Mutating a nanobody against a DUF1659 domain protein, one trial at a time

The target is a DUF1659 domain-containing protein from Shouchella shacheensis, and the binder is a nanobody. Residues in both are numbered sequentially along the chains shown here, not by an antibody scheme.

Target sequence: MTSKLPISTRLGLVMQAGFDEQDNPIVRRSSYAVQSDADLEQLLAVADVFRSLCSLPVTDVTLSENSYLMA

Starting binder: QVQLQESGGGSVQAGGSLTLSCAASGYISSNIAIGWFRQAPGKENEGVAAITFGKPLITYADSVKGRFTISRDNAKDTVYLRMNSLKPEDTAIYYCASVARNPRSGNRPSYWGQGTQVTVSS

Every structure and every binding outcome below is computed, with the outcomes derived from how the predicted interfaces score; nothing has been measured in a lab.

The first mutation is Ser110 to Thr, in the binder's CDR3. Introduced into the binder, it gives a predicted affinity that is conserved. Ser110 makes only marginal contact with the target's Ser52, while Thr110 rests more fully against it. The extra methyl group adds a little contact, but apparently not enough to matter. The starting design remains the best design so far.

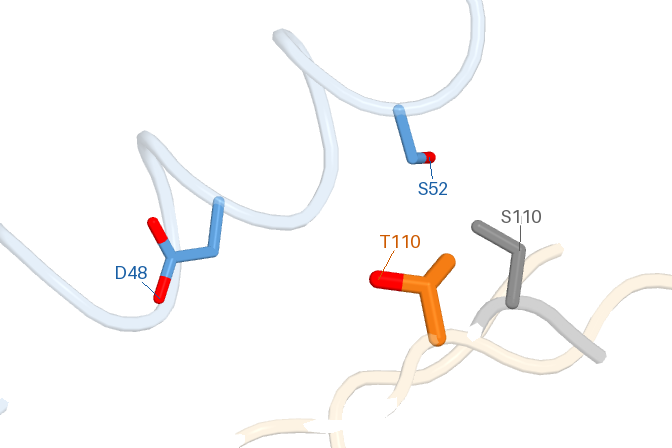
Ser110 to Thr near the target's Asp48 and Ser52, with the old side chain in gray, the new one in orange and the target's residues in blue. Here and below, any dashes link polar atoms that lie close in one sampled model; the discussion ignores those that don't recur across predictions.

Next comes Thr59 to Tyr, in CDR2. Binding strength for this mutant is predicted to be lower than for the best design so far. Thr59 sits against the target's Val34 and Val46, whereas the model cannot place Tyr59 with any confidence. A likely reason is size: the bulky aromatic ring may not fit where a small side chain did. Thr59 stays.

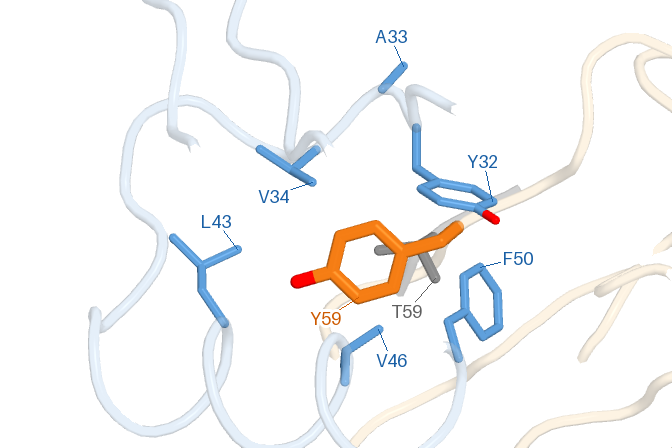
Thr59 to Tyr, with the target's Val34, Val46 and Phe50 among the residues drawn.

The third mutation, Leu57 to Val, is also in CDR2. Should the binder carry it, its affinity for the target is expected to rise. Leu57 lies against the target's Gln35, Ala38, Gln42 and Leu43; Val57 keeps all of these except Gln35. Elsewhere, the binder's Tyr60 gains a backbone-to-backbone hydrogen bond with the target's Ala33, while Lys55 loses a backbone hydrogen bond to Gln42. The shorter side chain perhaps suits this spot better, even with one neighbor fewer. Val57 is carried forward.

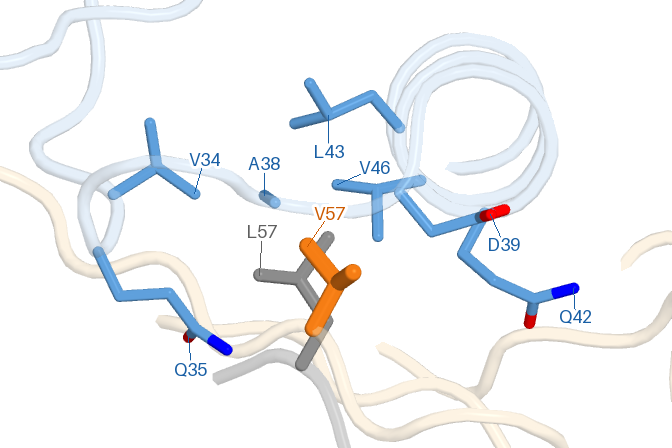
Leu57 to Val beside the target's Ala38, Gln42 and Leu43.

Ile34 to Pro moves to CDR1. On the matter of this mutation, predicted binding suffers badly. Ile34 has only slight contact with the target's Val49, and Pro34 has no reliable position in the model. With so little contact to lose, the damage probably comes from within the binder, since proline's ring restricts the backbone. Ile34 stays.

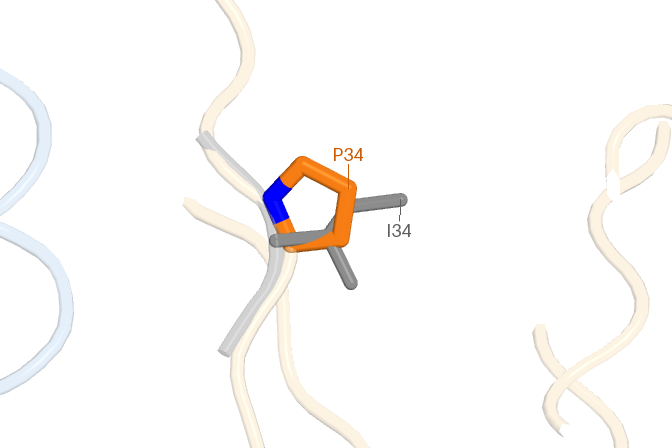
Ile34 to Pro, with no target residue close enough to be drawn.

Position 59 returns with Thr59 to Ala. It is this mutant whose binding is assessed now, and that binding is predicted to be stronger than that of the best design so far. Thr59 touches the target's Val34 and Val46; Ala59 rests against Phe50 instead. The binder's Ala33 and Ala50 both lose their contact with Val46. A small, fully nonpolar side chain may simply be more at home beside an aromatic ring. Ala59 joins Val57 in the best design so far.

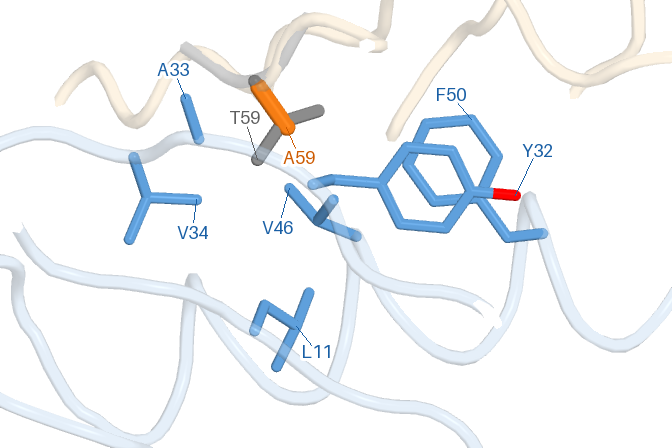
Thr59 to Ala, with the target's Val34, Val46 and Phe50 among the residues drawn.

Ser110 to Thr is now tried again, on this updated background. Relative to the best design so far, it makes the predicted interaction neither stronger nor weaker. Thr110 again settles against the target's Ser52, which Ser110 hardly reaches, and again the added contact seems too small to count. Ser110 stays.

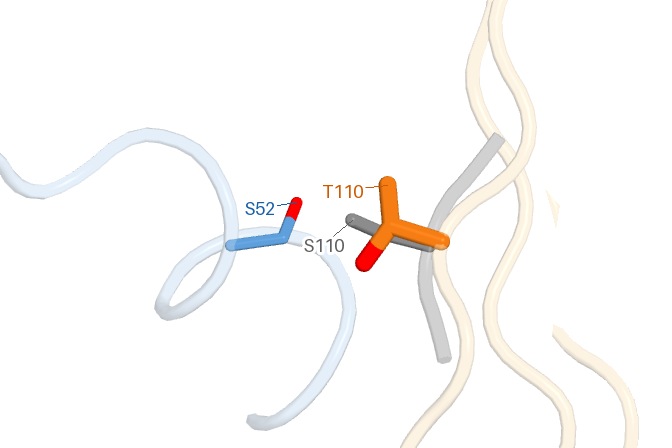
Ser110 to Thr beside the target's Ser52, on the updated background.

Arg101 to Tyr is a CDR3 mutation. Introduced into the binder, it gives a predicted affinity that is conserved. Arg101 forms a salt bridge with the target's Asp48, and Tyr101 has no lasting contact with the target at all. Losing an ion pair at no predicted cost suggests that this one contributes little. Arg101 stays.

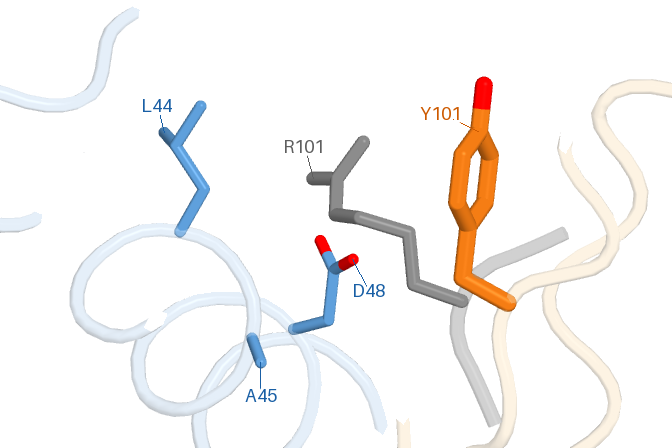
Arg101 to Tyr, with the target's Leu44, Ala45 and Asp48.

Ala59 to Asp puts a charge into CDR2. Binding strength for this mutant is predicted to be far lower than for the best design so far. Ala59 rests against the target's Phe50, while Asp59 cannot be placed confidently. A negative charge is probably a poor match for the nonpolar surroundings of Phe50, Val34 and Val46. Ala59 stays.

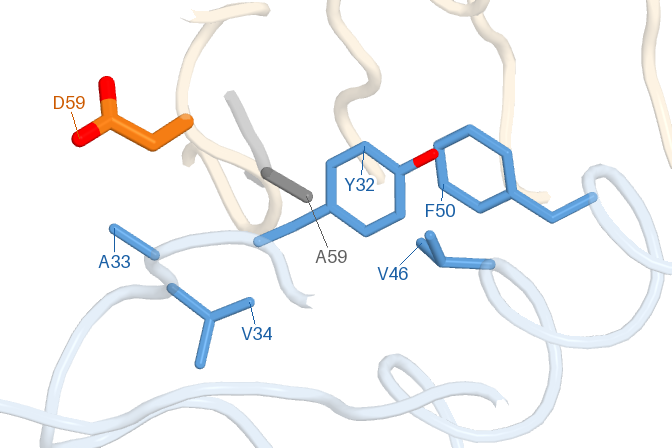
Ala59 to Asp, with the target's Val34, Val46 and Phe50 among the residues drawn.

Ile34 to Pro gets a second trial, now with Val57 and Ala59 in place. Should the binder carry it, its affinity for the target is expected to fall sharply. The slight contact with the target's Val49 disappears. The binder's Phe53 and Lys55 gain backbone hydrogen bonds to Gln42, but Lys55 gives up its salt bridge with Asp39. As before, proline's rigidity is the likeliest culprit. Ile34 stays.

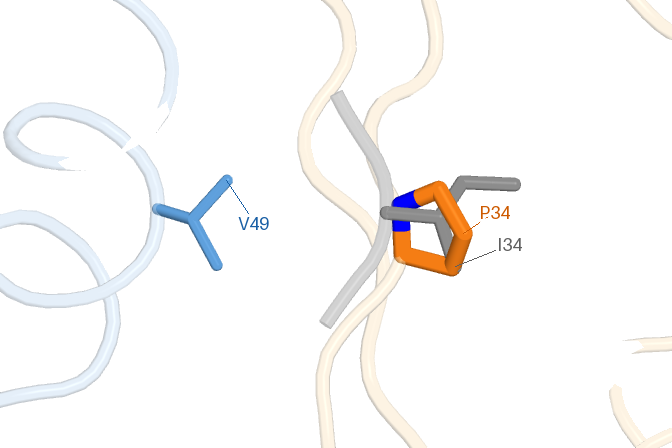
Ile34 to Pro near the target's Val49, on the updated background.

Thr52 to Lys is back in CDR2. On the matter of this mutation, predicted binding suffers. Thr52 both touches the target's Gln42 and hydrogen-bonds to it. Lys52 touches Gln42 and Ala45 but makes no such bond, and the neighboring Lys55 loses its salt bridge with Asp39 while gaining a backbone hydrogen bond to Gln42. A long, charged side chain seems a poor trade for a compact polar one here. Thr52 stays.

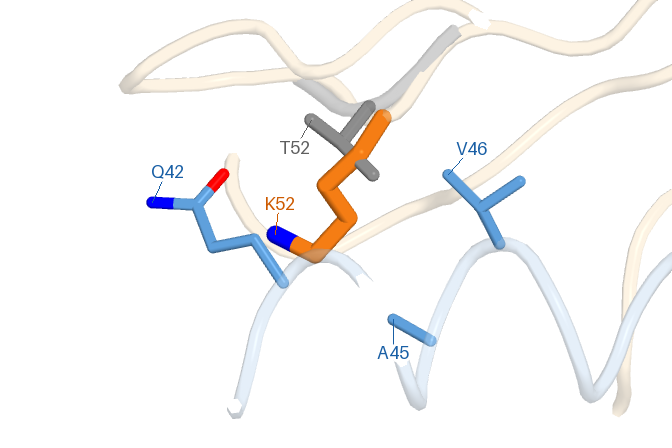
Thr52 to Lys beside the target's Gln42, Ala45 and Val46.

Val57 to Leu undoes an earlier change. It is this mutant whose binding is assessed now, and that binding is predicted to be weaker than that of the best design so far. Leu57 keeps all of Val57's contacts and adds the target's Gln35, yet Lys55 loses its salt bridge with Asp39. This agrees with the forward mutation: the larger side chain touches more but appears to fit less well. Val57 stays.

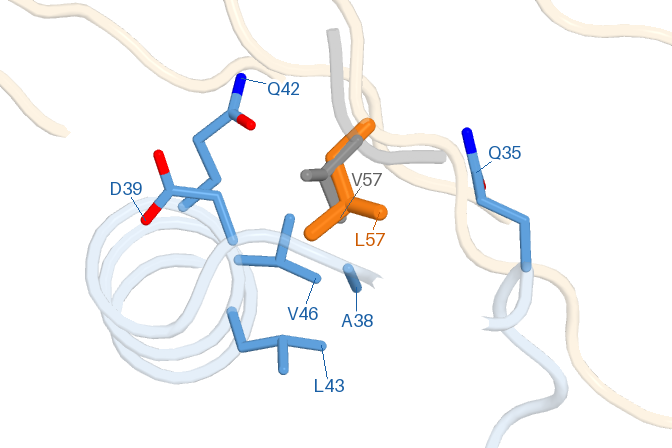
Val57 to Leu, with the target's Gln35, Ala38, Gln42 and Leu43 among the residues drawn.

Four mutations now arrive together: Ile32 to Met in CDR1, Pro56 to Gly and Ile58 to Met in CDR2, and Ser105 to Thr in CDR3. Relative to the best design so far, the set makes the predicted interaction stronger. Positions 32 and 105 have no steady target contact before or after. Gly56 loses Pro56's backbone hydrogen bond to the target's Gln35, while Met58 keeps its own backbone bond to Gln35 and adds side-chain contact. Ser30 and Asn31 of the binder gain hydrogen bonds to Gln42, and Ala33 regains Val46. Met58's longer, flexible side chain may help, but the trial cannot say which mutation matters. All four are carried forward.

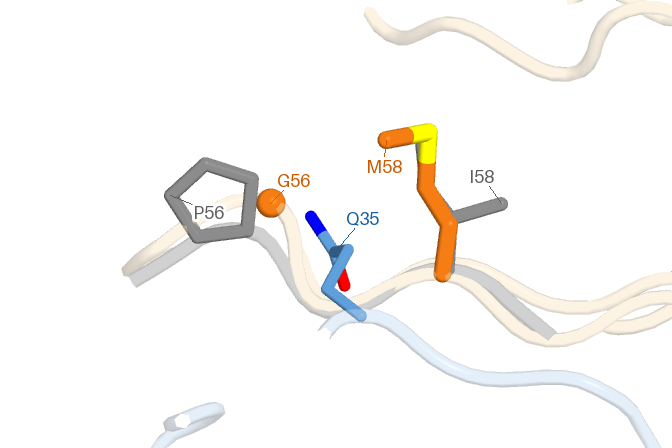
Ile58 to Met and Pro56 to Gly beside the target's Gln35.

The next set is Ser30 to Asp, Gly54 to Ala, Ala59 to Thr and Ala100 to Thr. Introduced into the binder together, they give a predicted affinity that is compromised. Asp30 lacks Ser30's backbone hydrogen bond to the target's Gln42, and Asn31 loses its bond there too. Thr59 swaps Phe50 for Val34 and Val46, as in the starting design. Positions 54 and 100 hardly change their contacts. The return of Thr59 may contribute, though the blame cannot be divided. None of the four is kept.

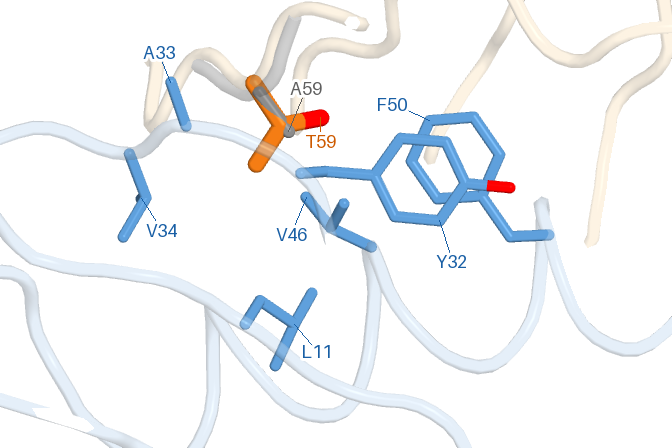
Ala59 to Thr, with the target's Val34, Val46 and Phe50 among the residues drawn.

Another set follows: Ala50 to Ile, Gly56 to Thr, Val57 to Ile and Arg108 to Tyr. Binding strength for this mutant is predicted to be far lower than for the best design so far. Ile50 touches more of the target, reaching Val46 and Val49 as well as Phe50, and Ile57 trades Leu43 for Val46. Tyr108 still touches Asp48 but cannot form Arg108's salt bridge with it. The hydrogen bonds from Ser30 and Asn31 to Gln42 also vanish. Added bulk in CDR2 and a lost ion pair are both plausible causes. All four are dropped.

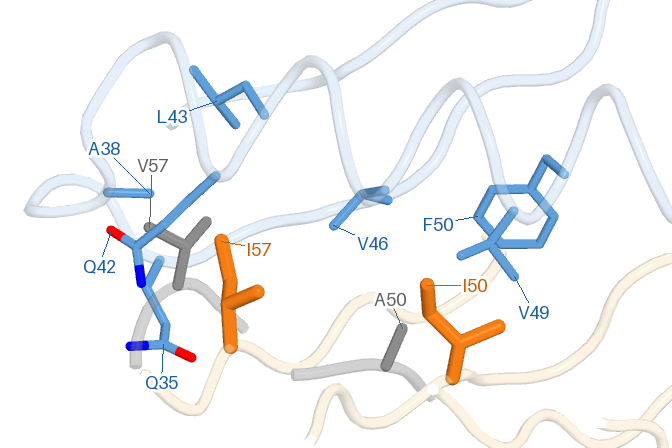
Val57 to Ile and Ala50 to Ile, with the target's Ala38, Gln42, Val46, Val49 and Phe50 among the residues drawn.

Arg101 to Glu reverses a charge in CDR3. Should the binder carry it, its affinity for the target is expected to hold steady. The salt bridge with the target's Asp48 is gone, and Glu101 finds no steady contact. Arg108 may be enough to satisfy Asp48 by itself, which would also fit the result with Tyr101. Arg101 stays.

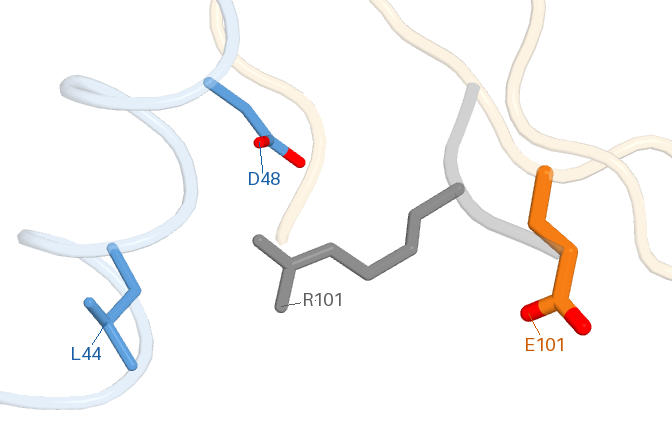
Arg101 to Glu, with the target's Leu44 and Asp48.

Phe53 to Trp, Ala59 to Thr, Val99 to Thr and Arg108 to Val form the next set. On the matter of these four together, predicted binding suffers. Thr59 again moves from Phe50 to Val34 and Val46. Thr99 keeps Val99's contacts with Asp48 and Val49, Val108 loses the salt bridge with Asp48, and position 53 has no steady contact either way. Met58 also lets go of Gln35. The lost charge pairing may be part of the cause, but nothing here isolates it. None is kept.

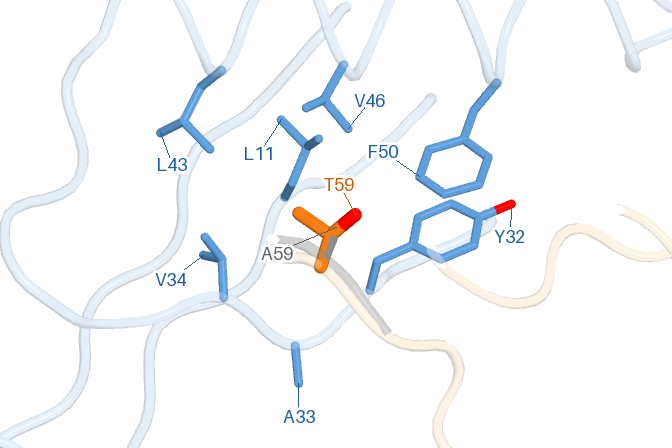
Ala59 to Thr, with the target's Val34, Val46 and Phe50 among the residues drawn.

Ser30 to Arg is a single CDR1 mutation. It is this mutant whose binding is assessed now, and that binding is predicted to be on par with that of the best design so far. Ser30's backbone hydrogen bond to the target's Gln42 disappears, and Arg30 only grazes that residue. The bond therefore seems dispensable. Ser30 stays.

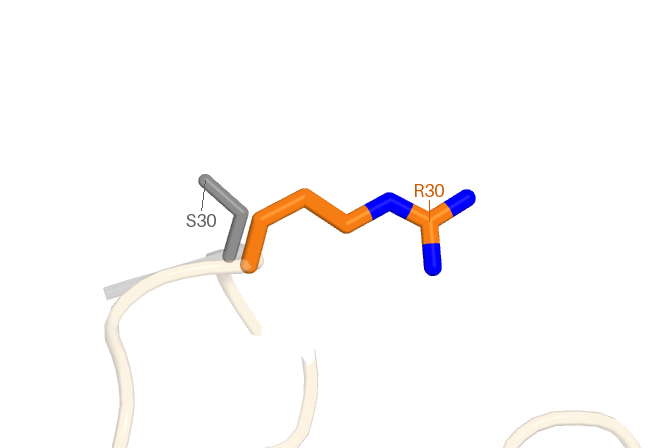
Ser30 to Arg, with no target residue close enough to be drawn.

Gly56 to Ala, Val57 to Phe, Ala59 to Thr and Ser110 to Thr are tried as a set. Relative to the best design so far, they make the predicted interaction much weaker. None of the four new residues has a trustworthy position in the model. Thr110 was neutral alone, so suspicion falls on the CDR2 changes, perhaps on the bulk of Phe57, though they cannot be separated. All four are dropped.

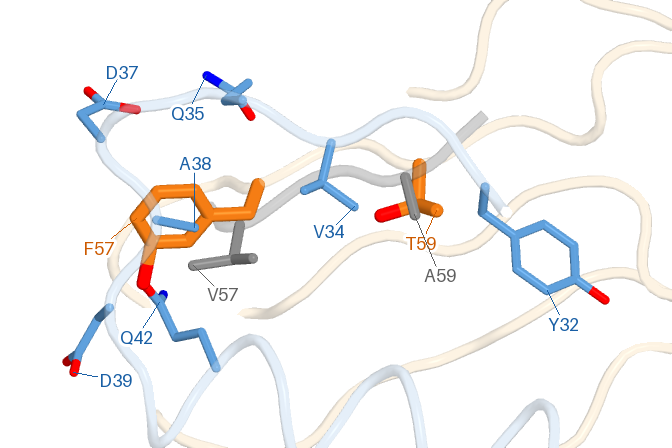
Val57 to Phe and Ala59 to Thr, with the target's Val34, Gln35, Ala38 and Gln42 among the residues drawn.

The last set is Thr52 to Ile, Gly54 to Leu, Lys55 to Gln and Val99 to Asp. Introduced into the binder together, they give a predicted affinity that is severely compromised. Ile52 loses the hydrogen bond to the target's Gln42, Gln55 loses the salt bridge with Asp39, and Asp99 sits close to Asp48, which carries the same charge. Leu54 has no steady contact. Lost polar pairing and new repulsion both fit the drop, in shares unknown. None is kept.

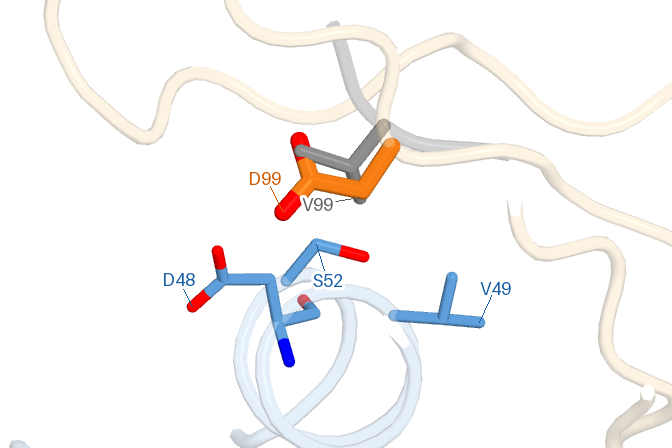
Val99 to Asp beside the target's Asp48, Val49 and Ser52.

The overall best is therefore the mutant carrying Leu57 to Val, Thr59 to Ala, Ile32 to Met, Pro56 to Gly, Ile58 to Met and Ser105 to Thr. It is predicted to bind far more strongly than the starting design.

Final binder: QVQLQESGGGSVQAGGSLTLSCAASGYISSNMAIGWFRQAPGKENEGVAAITFGKGVMAYADSVKGRFTISRDNAKDTVYLRMNSLKPEDTAIYYCASVARNPRTGNRPSYWGQGTQVTVSS

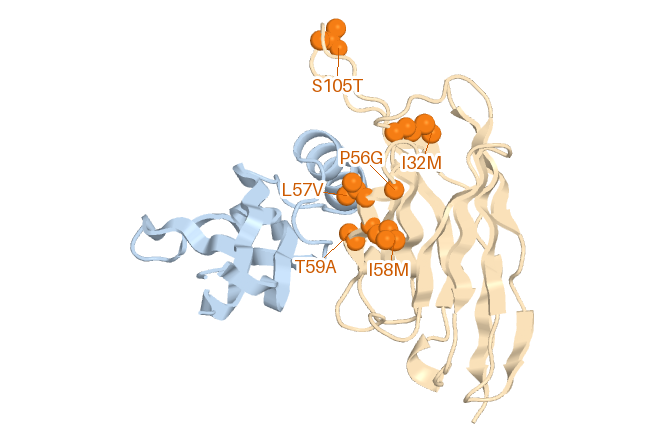
The whole final complex, with the target in pale blue, the binder in pale orange and the side chains that differ from the start as orange spheres.

What does this target want from a binder? The predictions favor a compact, nonpolar CDR2 surface. Position 57 suits Val: Leu is worse when tested alone, and Ile and Phe appear only in sets that fail. Position 59 suits Ala, beside the target's Phe50. Thr is weaker there, Tyr was worse than Thr, and Asp is much worse. Position 52 favors a small polar Thr that can hydrogen-bond to Gln42, and Lys is a poor substitute.

Charge belongs where the target offers its opposite. Lys55 pairs with Asp39 and Arg108 with Asp48, and the predictions favor keeping both, although each was replaced only within a set. Val99 also lies against Asp48, so a negative charge there looks unwise, with the same caveat. Met58 and Gly56 came in as part of a successful set, so their individual value is unproven.

Positions 101 and 110 look tolerant, as does position 30 when Ser becomes Arg. Proline at position 34 is the clearest thing to avoid, having failed badly on two backgrounds. More contact is not a reliable guide either: Leu57 touches more of the target than Val57, yet is predicted to bind less well.